# Designing a minibinder against an archaeal KEOPS complex Pcc1-like subunit

Target sequence: MNVSVEIEFDEPNAAYLEKVISPDNGNLISMDVSGNHVIVRISELKLSSLYNVIDDLIRDIEVGKKVESDL

Starting binder: LSIEVEQDGDKAVVRFTFLLGGVPWIFILNFNFEDEDPDEDDEFLRTIRFGNQRVILFVRIKKIMVTYASARLYDDDKEIEVVN

In silico complex, binder last:
């Protein structure tokens, strides 16, 4: 089956997070930022491919938030 | 923590809302069964980890229909919330 994903959360430094995530994504992931609110969308994929994309995205978000907080 | 499920024919949306790292997250799955065999069952099962917390997201699909969805939230190893 094919599944697309949207992930939404608040980030105090959303512009920084967008820079960290965006260069690695190609055509698969898009990101919208409005103030502190972040929306990340994953294009429709087969489920087996989607799991890897989700895992990488979540790791990138966690790393981006941690780097900002350590500054 | 909540789950909302909407389905119209061969398209289904499951929306999970949960707190992760003290912040509200919305995780939305858009299923497209348009090319699926209606006699096949399937599932979405994934653990999302963030810091000391994790959430286990589950969706059961039977005959191109979402029949069950759940989320289980853990802080370290302690289950702190379950929705289904």
């Amino acid at each position: 089956m094919n599944v697309s994903v949207e992930i939404e959360f608040d980030e105090p430094n959303a512009a920084y997070l967008e820079k960290v995530i965006s260069p690695d994504n190609g055509n698969l992931i898009s990101m919208d930022v409005s103030g502190n609110h972040v929306i990340v969308r994953i294009s429709e994929l087969k489920l087996s491919s989607l799991y890897n994309v989700i895992d990488d995205l979540i790791r990138d978000i966690e790393v981006g938030k941690k780097v900002e907080s350590d500054l | 923590l909540s789950i909302e499920v909407e389905q119209d024919g061969d398209k289904a949306v499951v929306r999970f809302t949960f707190l992760l790292g003290g912040v509200p997250w919305i995780f939305i799955l858009n299923f497209n069964f348009e090319d699926e065999d209606p006699d096949e069952d399937d599932e979405f099962l994934r653990t999302i980890r963030f810091g000391n917390q994790r959430v286990i997201l589950f969706v059961r699909i039977k005959k191109i229909m979402v029949t069950y969805a759940s989320a289980r939230l853990y802080d370290d190893d302690k289950e702190i919330e379950v929705v289904n």

All structures and outcomes here come from comparing computer predictions, not from measurement.

## Design 1

Problem: What happens when binder Phe27 goes to Thr, Phe50 to Ile and Glu79 to Leu?

Solution: The mutations are predicted to improve binding, making this design the incumbent. Phe27 lay against target Val5, Ile7 and Ile54, whereas Thr only grazes that strand. Ile50 keeps target Glu62 and Lys65 but loses Ile61, and position 79 has no lasting target contact. These changes do not explain the gain.

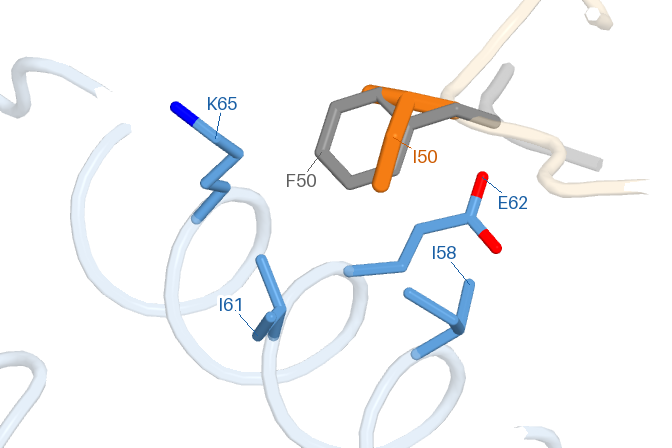
Binder Phe50 to Ile by target Ile58, Ile61, Glu62 and Lys65, with the old side chain gray, the new orange and target residues blue. Each close-up shows one of several predicted models, with close polar atoms joined by dashes; the text goes by what most predictions agree on, which may be fewer bonds.

## Design 2

Problem: What follows from binder Glu36 to Lys and Arg46 to Glu?

Solution: Predicted binding is about the same, and the incumbent stays. Lys36 loses a hydrogen bond to the target Met1 backbone. Glu46 replaces a salt bridge to target Asp55 with a like-charge pairing, though it adds contact with Ile54. Either these polar links matter little or the changes offset one another.

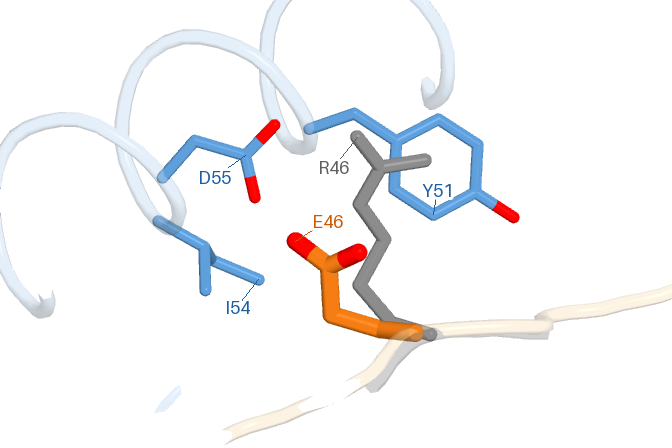
Binder Arg46 to Glu by target Tyr51, Ile54 and Asp55.

## Design 3

Problem: How do binder Ile26 to Ser, Ile28 to Leu and Phe44 to Leu fare?

Solution: They are predicted to destabilize the complex and are dropped. Backbone hydrogen bonds to target Glu8 and Glu6 survive, but Leu28 no longer rests against Glu6. Phe44 spanned target Leu47, Tyr51 and Ile54, while Leu reaches only Leu47. Reduced packing is a plausible cause.

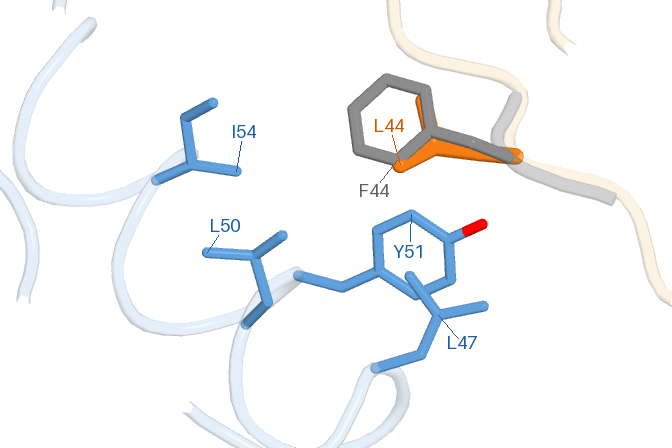
Binder Phe44 to Leu by target Leu47, Leu50, Tyr51 and Ile54.

## Design 4

Problem: What comes of binder Glu40 to Ser and Ile48 to Leu?

Solution: This design is expected to be a stronger binder and becomes the incumbent. Loop position 40 makes no persistent target contact. Leu48 meets target Ile58 as Ile did, and binder Asn32 gains contact with target Asn2. Leucine may fit the helix better, but neither mutation is tested alone.

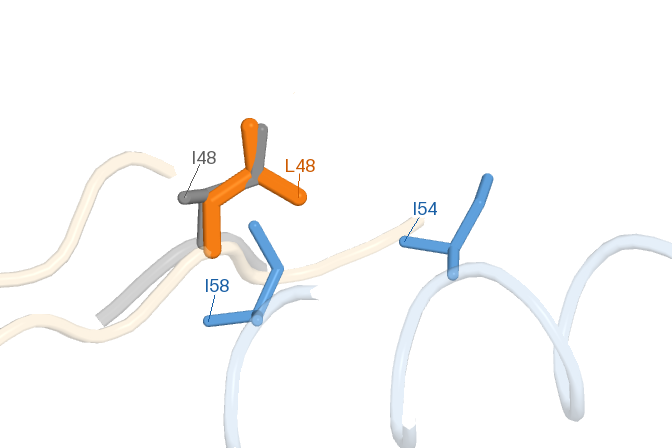
Binder Ile48 to Leu by target Ile54 and Ile58.

## Design 5

Problem: What is the effect of binder Ile26 to Arg, Asp42 to Val and Phe44 to Leu?

Solution: The set is predicted to impair binding severely, so the incumbent stays. Arg26 adds contact with target Glu8, and Val42 still touches Met1, but Leu44 misses Ile54. Binder Trp25 also loses target Ile58, and binder Asn32 loses its hydrogen bond to target Glu44, suggesting a wider loosening.

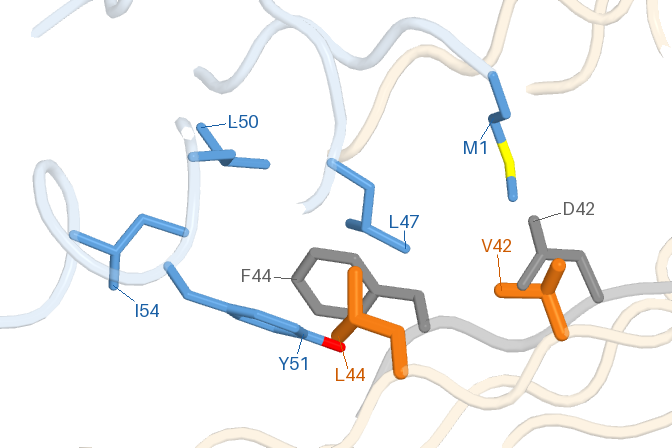
Binder Phe44 to Leu and Asp42 to Val by target Met1, Leu47, Leu50, Tyr51 and Ile54.

## Design 6

Problem: What do binder Thr27 to Asp and Glu36 to Asn do?

Solution: A weaker binder is expected, and both are discarded. Asn36 retains glutamate's contacts with target Met1. Asp27 sits against target Ile7, and placing a charge beside that hydrophobic side chain is the likelier cost.

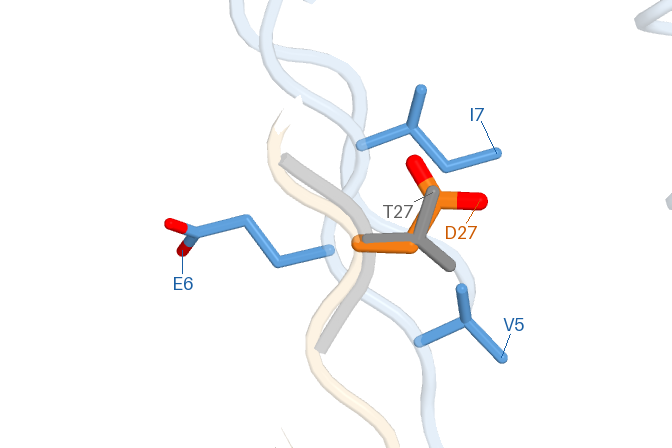
Binder Thr27 to Asp by target Val5, Glu6 and Ile7.

## Design 7

Problem: What results from binder Phe31 to Tyr, Glu36 to Met and Phe44 to Leu?

Solution: Together they are predicted to destabilize the complex greatly and are not kept. Tyr31 still touches target Met1 and Val3, Met36 loses the hydrogen bond to Met1, and Leu44 retains only Tyr51. All three designs with Leu44 fall behind, implicating the lost ring, although each carries other mutations.

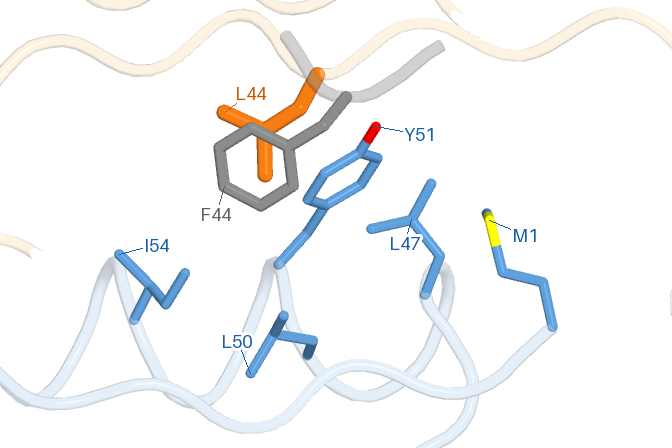
Binder Phe44 to Leu by target Met1, Leu47, Leu50, Tyr51 and Ile54.

## Design 8

Problem: How does binder Val23 to Phe affect the complex?

Solution: It is predicted to impair binding, and Val stays. The ring keeps valine's contact with target Asp10 and adds Pro12. Extra contact need not help: this spot beside a target loop may accommodate bulk poorly.

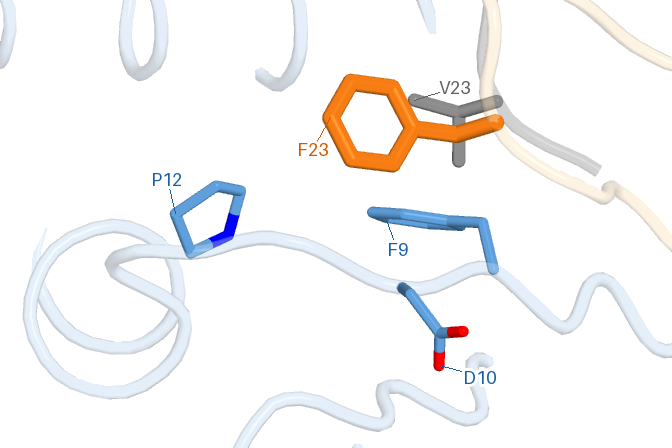
Binder Val23 to Phe by target Phe9, Asp10 and Pro12.

## Design 9

Problem: Where do binder Ile26 to Arg, Thr27 to Val and Ile61 to Phe lead?

Solution: The design is expected to be a weaker binder and is set aside. Arg26 and Val27 settle against target Glu8 and Ile7, respectively, and Phe61 still meets target Met1. However, binder Asp42 loses Met1, and binder Asn32 no longer rests against target Asn2 and Glu44. The larger ring may disturb that end of the interface.

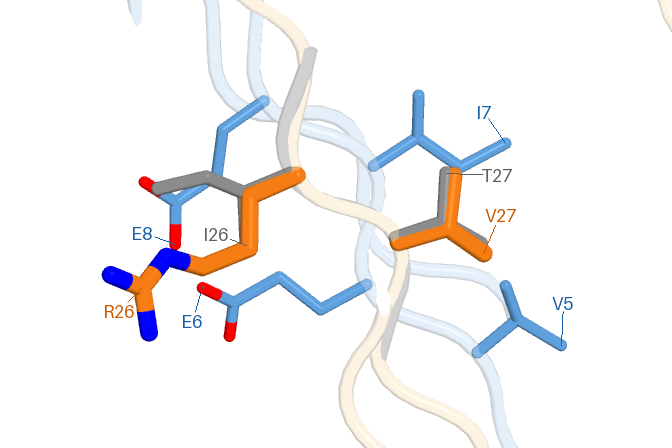
Binder Ile26 to Arg and Thr27 to Val by target Val5, Glu6, Ile7 and Glu8.

## Design 10

Problem: What does binder Asn30 to Thr change?

Solution: Predicted binding holds level, and the incumbent remains. This strand residue loses its side-chain hydrogen bond to target Ser4 but keeps the backbone one, which may be what matters.

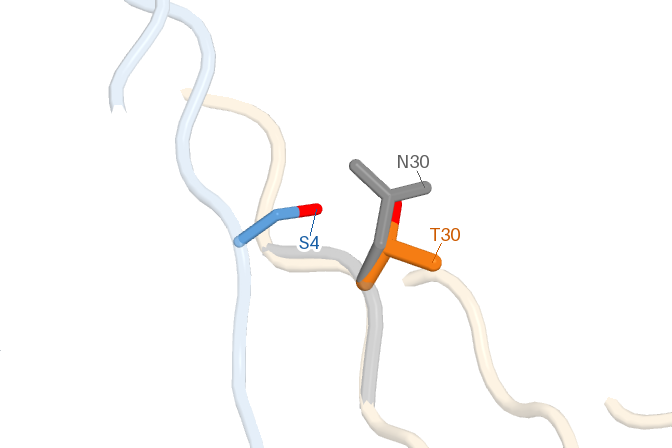
Binder Asn30 to Thr by target Ser4.

## Design 11

Problem: What about binder Asn30 to Val?

Solution: The complex is predicted to be about as stable, so Asn stays. Valine's side chain cannot hydrogen-bond, yet the backbone still pairs with target Ser4. Polarity seems unnecessary here.

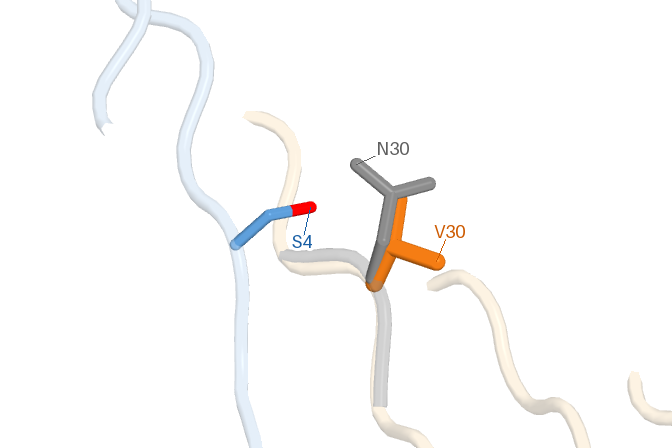
Binder Asn30 to Val by target Ser4.

## Design 12

Problem: What happens with binder Leu1 to Gln?

Solution: The mutation is predicted to stabilize the complex, giving a new incumbent. Neither residue at this terminus has a lasting target contact, so the interface offers no explanation.

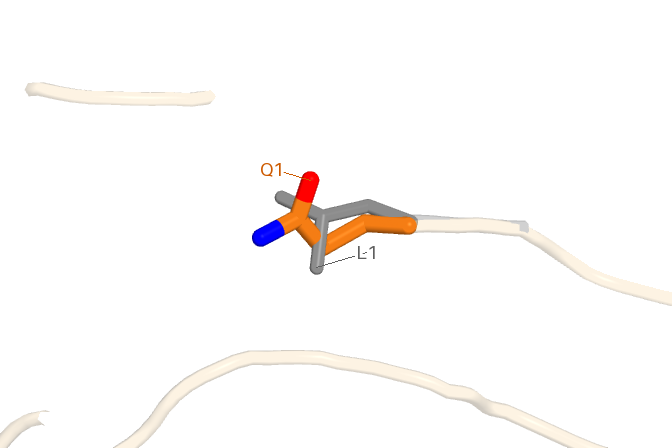
Binder Leu1 to Gln, with no target residue near enough to draw.

## Design 13

Problem: How does binder Asn30 to Glu compare?

Solution: An equally strong binder is expected, roughly, and the incumbent stands. Again only the backbone hydrogen bond to target Ser4 persists, so even a charge appears tolerable.

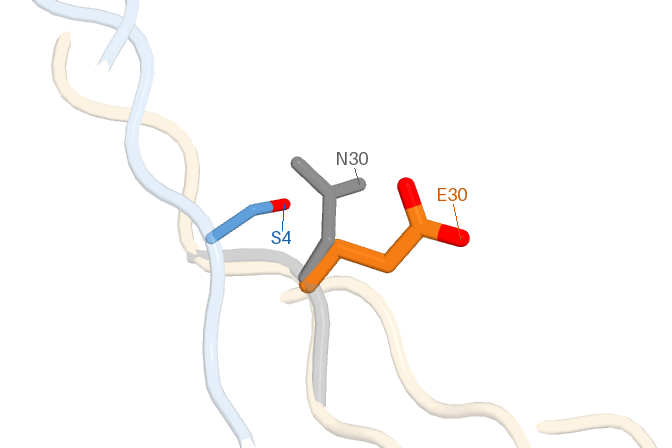
Binder Asn30 to Glu by target Ser4.

## Design 14

Problem: What follows from binder Asn30 to Thr with Ile50 to Glu?

Solution: The pair is predicted to impair binding sharply and is rejected. Ile50 in the incumbent lies against target Ile61, Glu62 and Lys65; Glu holds none of them, and the binder shifts position. Thr30 keeps its backbone bond to target Ser4 and was neutral alone, so Glu50 is probably responsible, perhaps through lost hydrophobic contact and repulsion from Glu62.

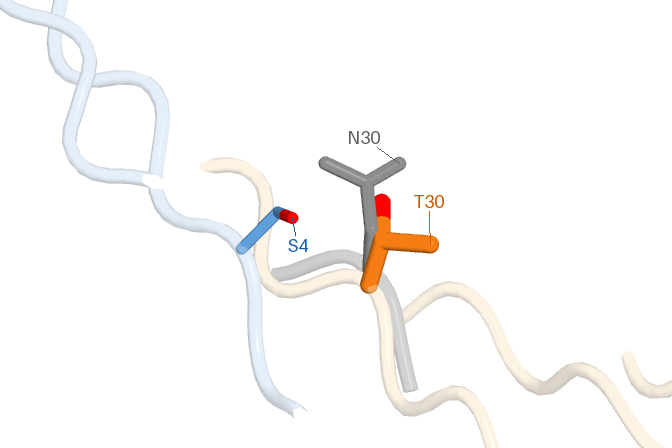
Binder Asn30 to Thr by target Ser4.

## Design 15

Problem: How do binder Ile26 to Asn and Glu36 to Gln perform?

Solution: Little change in binding is predicted, and neither is adopted. Asn26 keeps the backbone bond to target Glu8 and adds contact there. Gln36 preserves the hydrogen bond to target Met1, suggesting that it needs no charge.

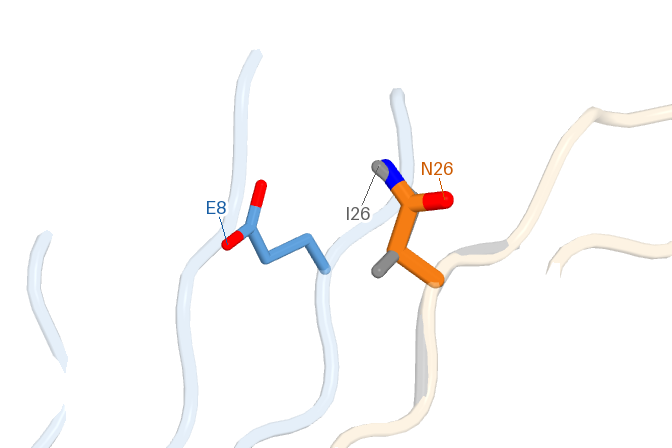
Binder Ile26 to Asn by target Glu8.

## Design 16

Problem: What does returning binder Thr27 to Phe do?

Solution: Predicted binding is essentially unchanged, and Thr stays. The ring regains target Val5 and Ile7, while binder Val23 loses target Asp10 and binder Ile50 loses target Ile61. These changes may cancel, and they hint that Thr27 was not the source of the gain in design 1.

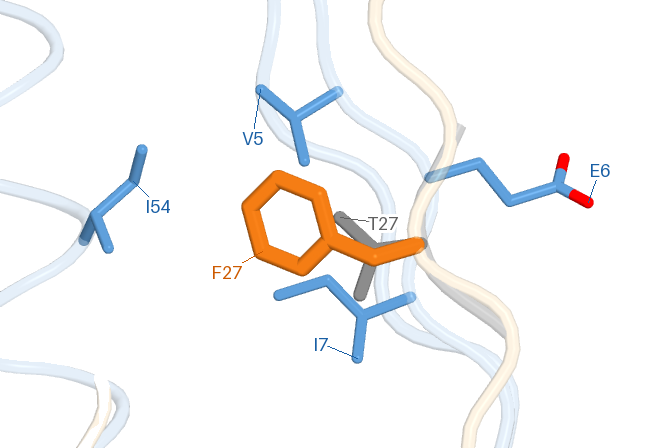
Binder Thr27 to Phe by target Val5, Glu6, Ile7 and Ile54.

## The resulting binder

Design 12 is the best overall and is expected to be a much stronger binder than the start. It carries Leu1 to Gln, Phe27 to Thr, Glu40 to Ser, Ile48 to Leu, Phe50 to Ile and Glu79 to Leu.

Final binder: QSIEVEQDGDKAVVRFTFLLGGVPWITILNFNFEDEDPDSDDEFLRTLRIGNQRVILFVRIKKIMVTYASARLYDDDKLIEVVN

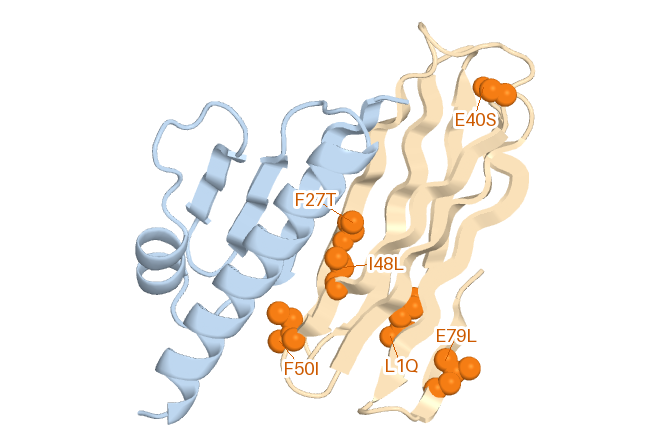
The final complex, with the target pale blue, the binder pale orange and side chains that differ from the start as orange spheres.

## What this target wants

The predictions favor a binder strand whose residues 26, 28, 30 and 32 pair through the backbone with target Glu8, Glu6, Ser4 and Asn2. Position 30 accepts polar, hydrophobic or acidic side chains, and position 27 takes Thr or Phe.

Against the target's helical face, they favor hydrophobic binder residues: Phe44 on Leu47, Tyr51 and Ile54, Leu48 on Ile58, and Ile50 on Ile61, Glu62 and Lys65. Binder Trp25 bridges target strand and helix, while binder Phe31, Phe33 and Ile61 surround target Met1, though their individual contributions are untested. The salt bridge from binder Arg46 to target Asp55 appears dispensable.

The predictions argue against Phe at binder position 23 and Glu at 50. Less certainly, because these come only in combinations, they also disfavor Leu at 44, Asp at 27 and Phe at 61.